# Nanobody variants against a STAS domain-containing protein from Micrococcales

Target, a STAS domain-containing protein: MTSTGFNVEHHGTIEVHVDDDRSRVVLHGEIDGARRDEASAALAAVVTAALPVDIETADVTFIDSSGVAFLVQIHAIGADEGFAVRLVEPSEVVVDVLTMIGLDDRFELAAPGRGAAELTTLVG

Starting nanobody: EVQLVESGGGLVQAGGSLRLSCVASGITLEDGLNAWYRQPPGNERDWVATILDDNLHYADSVKGRFTVSRDNAKNTLYLQMNSLEPEDTATYYCWDLQERIWGQGTLVTVSS

Residues are numbered sequentially along each chain, not by an antibody scheme. All structures and changes in binding described here come from computation, not experiment.

The site is largely hydrophobic, formed by the target's helical S65, V68, A69, V97, M100 and I101 and its loop residues D64, G102 and L103. The nanobody's L33, L52 and L97, one from each CDR, cover the area around target S65, while its H57 meets L103. Binder Y37, W47, W95 and W102 cluster around target M100 and I101, and binder Y37, W47 and T50 hydrogen bond to the backbone there.

Every mutation is in the nanobody. Each variant is compared with the template, the best design up to that point.

## 1. L97P

L97P in CDR3 lowers predicted affinity sharply. The template's leucine rests against target D64, S65 and V97, whereas the variant has no reliable bound structure. Proline is shorter and restricts the backbone, so it may both remove packing and distort the loop.

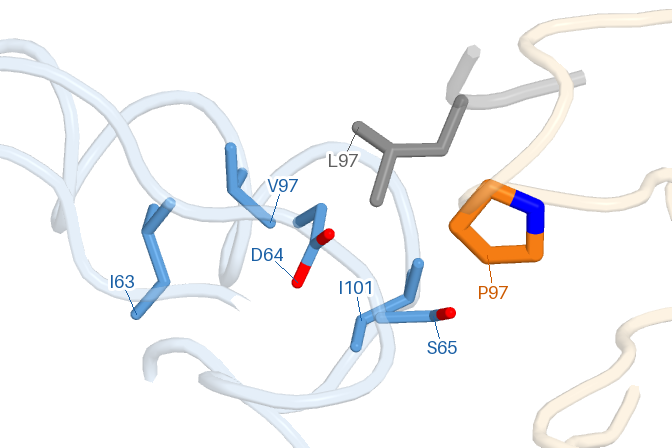
L97P beside target D64, S65 and V97, with the old side chain gray, the new one orange and target residues blue. Throughout, dashed lines are the polar contacts of just the one model drawn; a bond that most other predictions lack is treated as absent in the text.

## 2. T50M

T50M in CDR2 is strongly disfavored by the calculation. Threonine hydrogen bonds to the backbone of target I101, and with methionine the complex cannot be modelled with confidence. The longer side chain has no hydroxyl and may crowd a close polar contact.

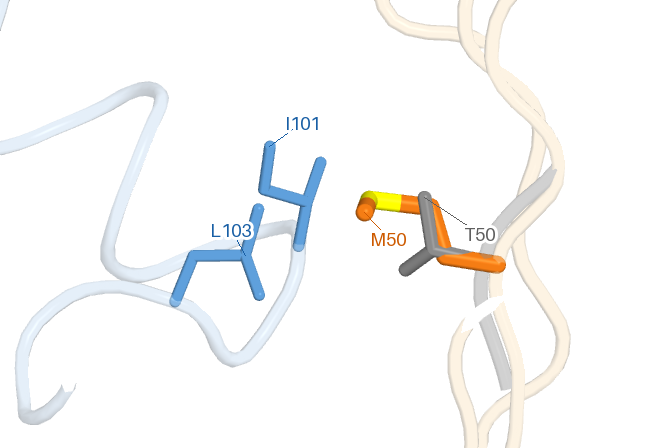
T50M near target I101 and L103, with the variant overlaid on the template's pose.

## 3. L33F, L52I and L97T

With L33F, L52I and L97T, the nanobody is far less likely to bind, by the model. The original leucines cover target D64, S65, V68, A69, V97 and I101, and the variant's placement is uncertain. Added bulk at binder position 33 or lost hydrophobic surface at 97 could be responsible, but the effects cannot be separated.

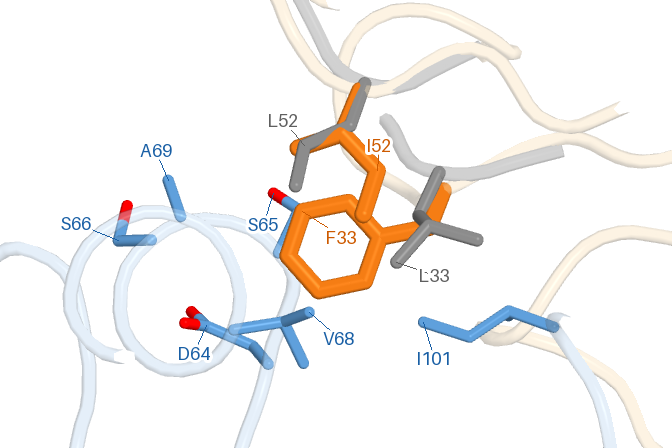
L33F and L52I near target S65, V68, A69 and I101, overlaid on the template's pose.

## 4. L52I and N55F

Predicted affinity rises when L52I and N55F are combined in CDR2. Binder L52 lies against target V68 and A69, while I52 only grazes S65, V68 and V72. At position 55, asparagine's faint contact with target V72 gives way to packing by phenylalanine. Covering this valine with a nonpolar ring plausibly explains the gain, although neither mutation is tested alone. Both enter the template.

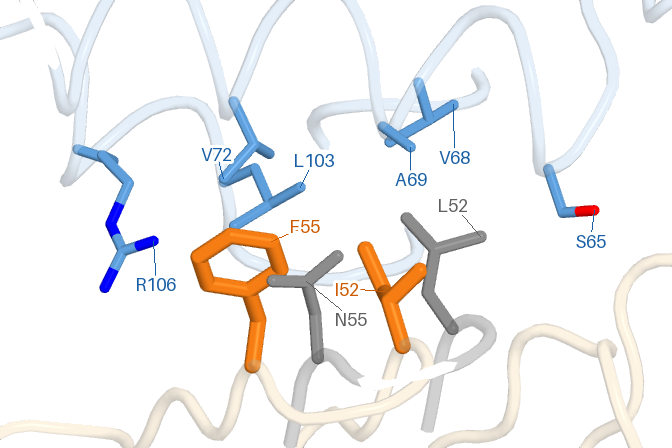
L52I and N55F with target S65, V68, A69 and V72.

## 5. D54K, F55N and H57D

The variant carrying D54K, F55N and H57D underperforms badly in silico. In the template, D54 has no lasting target contact, F55 covers target V72, and H57 lies against G102 and L103, hydrogen bonding to the G102 backbone. No dependable complex emerges for the variant. Exchanging both rings for small polar groups probably suits this hydrophobic patch poorly.

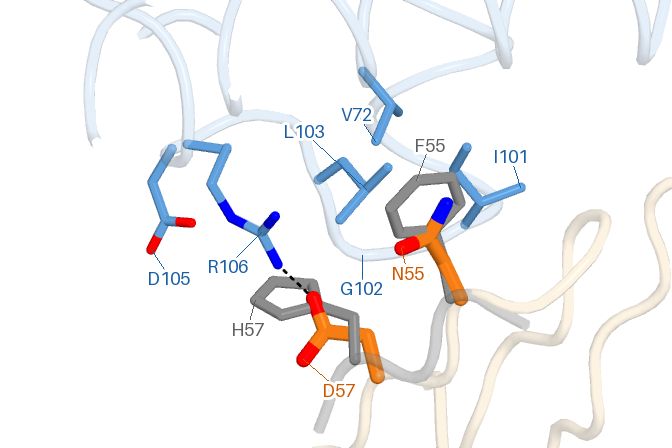
H57D and F55N near target V72, G102 and L103.

## 6. A35Y and T50V

A35Y with T50V is expected to give a much weaker binder. A35, in CDR1, makes no steady target contact, while T50 both touches and hydrogen bonds to target I101. Valine matches threonine's shape but lacks its hydroxyl, and tyrosine needs far more room than alanine. Either could explain why the variant finds no convincing binding position.

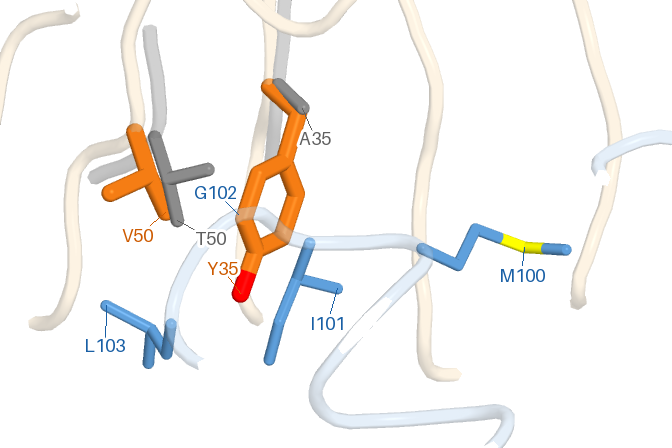
T50V and A35Y near target M100, I101 and G102.

## 7. A35V, T50D and L97E

Together, A35V, T50D and L97E cause a steep fall in predicted affinity. The variant's contacts are unresolved, but its chemistry suggests reasons. Aspartate at 50 cannot normally donate a hydrogen bond to the backbone of target I101, and glutamate at 97 puts negative charge where leucine meets target D64 and V97. The part played by A35V is unknown.

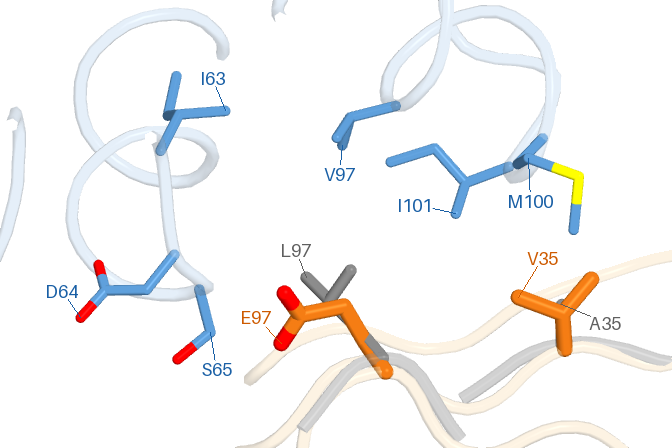
L97E and A35V near target D64, V97, M100 and I101, overlaid on the template's pose.

## 8. T50M, I52S and R100L

The calculation heavily disfavors T50M combined with I52S and R100L. Binder I52 and R100 make only light contacts in the template, the latter with target I63 and V97, and the variant is not placed reliably. T50M alone is similarly damaging in variant 2, so little can be inferred about the other two mutations.

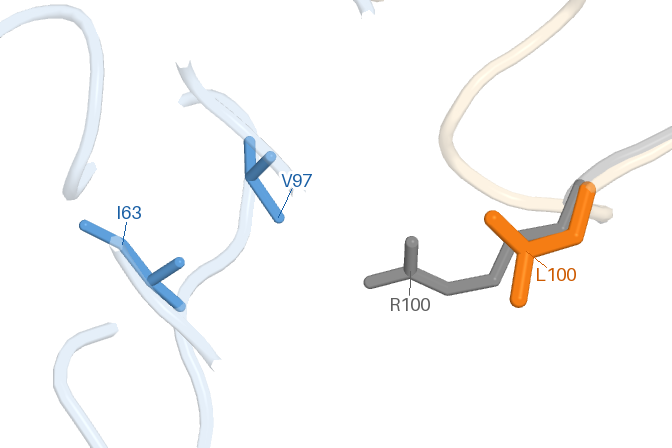
R100L near target I63 and V97, overlaid on the template's pose.

## 9. T50L

T50L alone makes the nanobody much less likely to bind, by the model. No trustworthy interface replaces threonine's packing and hydrogen bond at target I101. Leucine might seem suited to a neighboring isoleucine, but hydrophobic bulk apparently cannot stand in for a compact hydroxyl-bearing residue.

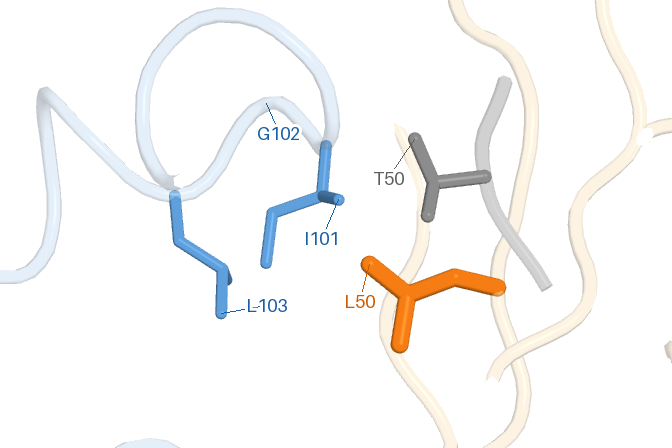
T50L beside target I101, G102 and L103.

## 10. T50R

With T50R, predicted affinity falls a long way. The bound arrangement is again uncertain. Arginine can donate hydrogen bonds, but it is long and charged, and probably cannot fit where threonine meets target I101. The substitutions at binder position 50 together suggest a need for both small size and a donor.

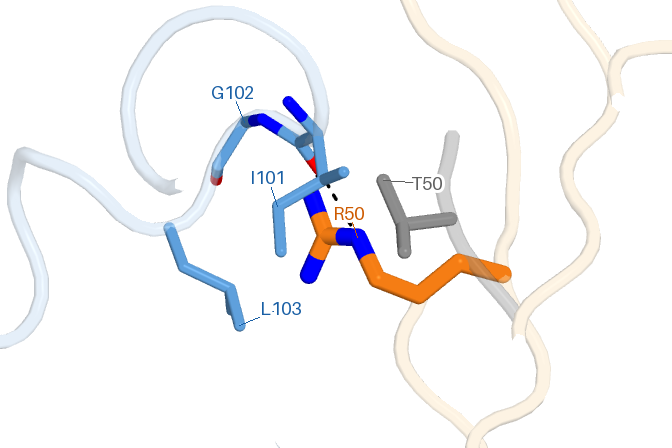
T50R beside target I101, G102 and L103.

## 11. L56D, H57N and W95F

L56D, H57N and W95F yield a variant expected to bind more weakly. Position 56 stays out of steady contact. N57 keeps histidine's hydrogen bond to the target G102 backbone and its contact with L103, and adds a hydrogen bond to R106. In CDR3, F95 still meets target M100 but loses tryptophan's contact with I101, and binder W102 comes away from M100.

Binder I52 gains packing on target V68, and Q98 a hydrogen bond to D64. These additions may not offset the thinner aromatic cover around target M100 and I101, though no single mutation can be blamed.

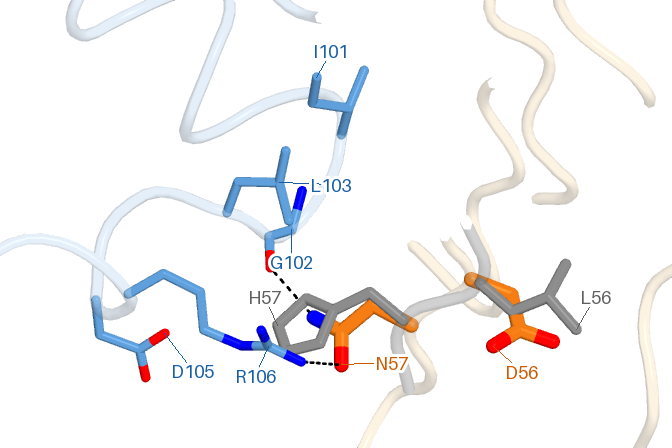
H57N and L56D with target G102, L103 and R106.

## 12. Q98D

Q98D in CDR3 outperforms the template in silico. Glutamine has no persistent target contact, whereas aspartate sits against target S65 and hydrogen bonds to both its side chain and its backbone. Binder I52 also settles against S65. Carboxylates suit the free backbone NH groups at the start of a helix, which may outweigh repulsion from nearby target D64. D98 is carried forward.

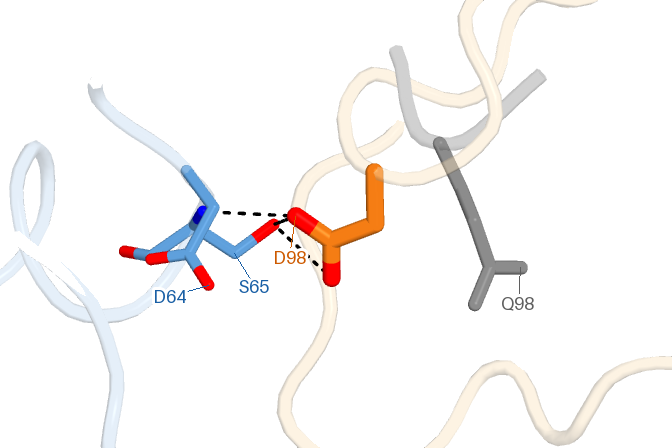
Q98D beside target D64 and S65.

## 13. D53G and E99Y

D53G and E99Y leave predicted affinity essentially unchanged. Glycine gives up aspartate's marginal contact with target A69, and neither residue at binder position 99 engages the target steadily. Both positions appear peripheral, and the template is retained.

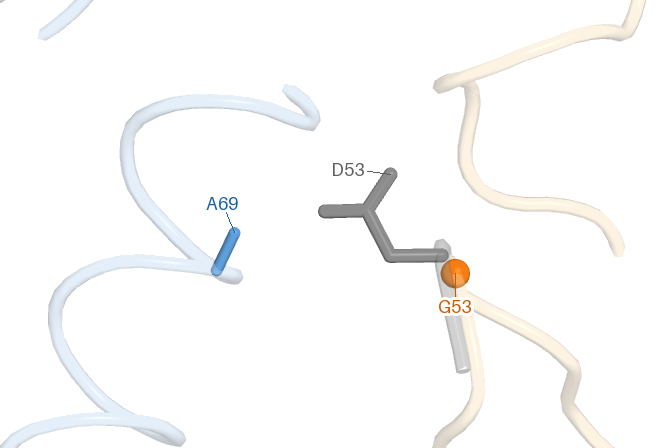
D53G near target A69.

## 14. D53G, H57F and E99Y

Adding H57F to D53G and E99Y gives a variant that is favored by the calculation. G53 and Y99 again make no steady contact, and comparison with variant 13 points to H57F as the source of the gain.

Phenylalanine forfeits histidine's hydrogen bonds to target G102 and R106, and instead packs against V72, L103 and R106. Binder F55 trades target L103 for A76, while T50 loses packing on I101 but keeps its hydrogen bond. This patch seems to reward nonpolar coverage more than polar bonds. All three mutations join the template.

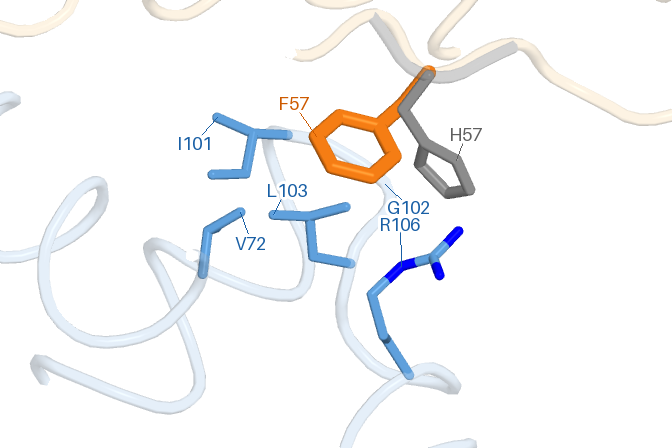
H57F among target V72, L103 and R106.

## 15. F55M and L97K

Predicted affinity falls with F55M and L97K. Methionine keeps phenylalanine's contact with target V72 but exchanges A76 for A69 and Q73. Lysine retains target V97 and hydrogen bonds to the I63 backbone, yet loses leucine's packing on D64 and S65. Poorer shape matching at either position may outweigh the new bond.

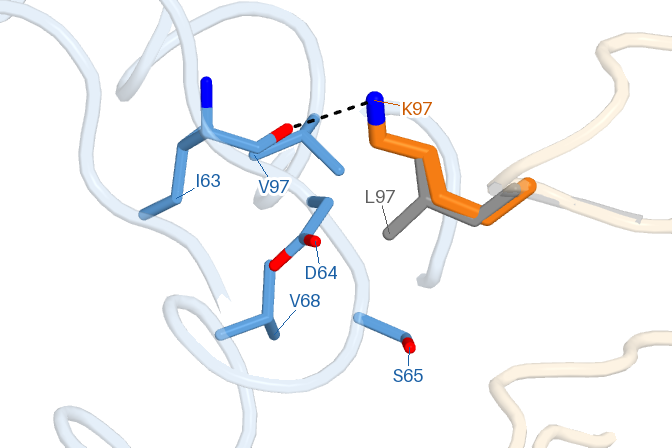
L97K near target I63, D64, S65 and V97.

## 16. D98K

D98K is expected to make a far weaker binder. Aspartate's hydrogen bonds and packing at target S65 disappear, and lysine forms no stable contact, even with the oppositely charged D64. Accepting hydrogen bonds from S65 appears to matter more here than complementing the neighboring charge.

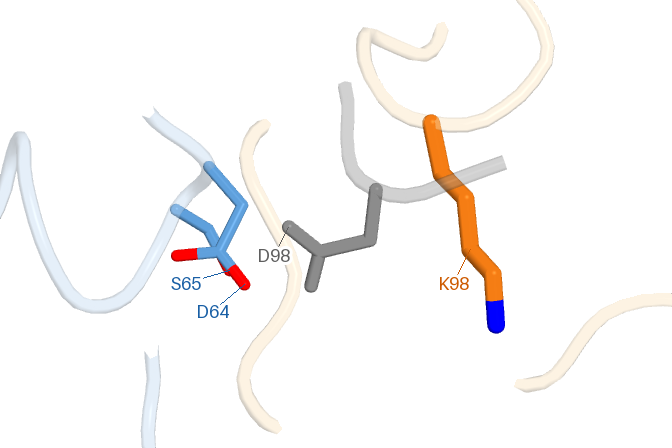
D98K beside target D64 and S65.

## 17. G32V and L33I

G32V and L33I in CDR1 perform about as well as the template in silico. Valine, like glycine, only brushes target S65. I33 keeps leucine's contacts with target S65 and V68 and adds a hydrogen bond from its own backbone to S65, but loses I101. Binder T50 regains packing on target I101, while I52 loses V68 and L97 loses D64. These shifts seem to cancel, and the template stands.

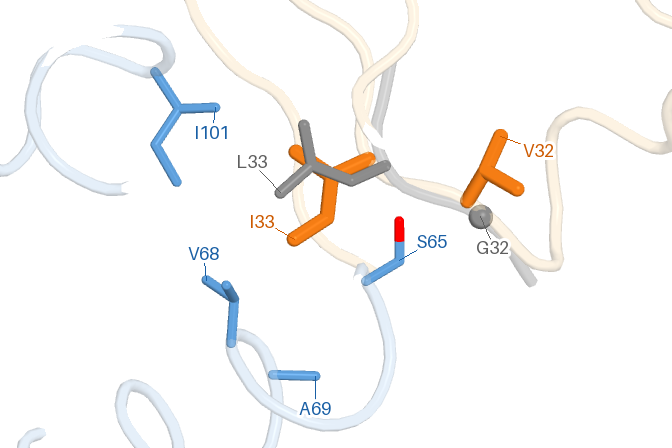
L33I and G32V near target S65, V68 and I101.

## The final design

Variant 14 is the best design overall. It carries L52I, D53G, N55F, H57F, Q98D and E99Y, has a confidently modelled interface, and is predicted to bind far better than the starting nanobody.

Final sequence: EVQLVESGGGLVQAGGSLRLSCVASGITLEDGLNAWYRQPPGNERDWVATIIGDFLFYADSVKGRFTVSRDNAKNTLYLQMNSLEPEDTATYYCWDLDYRIWGQGTLVTVSS

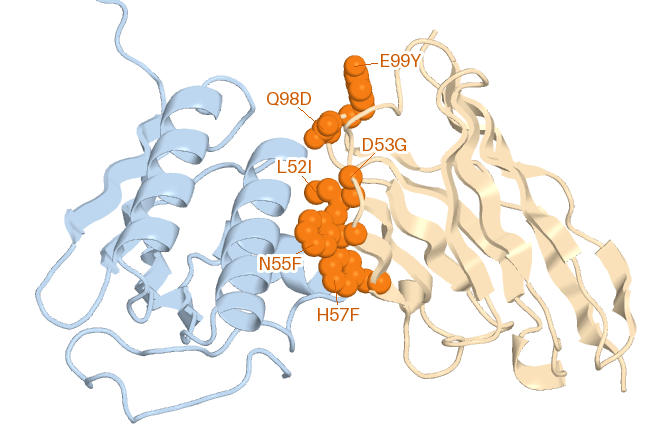
The final complex, with the target pale blue, the nanobody pale orange and side chains that differ from the start as orange spheres.

## What the target wants from a binder

The predictions favor an aromatic cluster of binder Y37, W47, W95 and W102 around target M100 and I101, although only W95 is varied here. Beside it they favor the small hydroxyl-bearing T50, hydrogen bonded to the target backbone. Every variant that replaces T50 is strongly disfavored.

Along the helical face, the preferred pattern is aliphatic side chains at binder positions 33, 52 and 97, with phenylalanines at 55 and 57 covering target V72, A76 and L103. At position 98, the calculation favors a short acceptor, aspartate, for target S65. Positions 32, 53 and 99 appear tolerant.

The changes to avoid are bulk or charge at binder position 50, proline at 97 and lysine at 98. Combinations that shrink the interface rings or put polar residues at 97 are also disfavored, even when they add hydrogen bonds.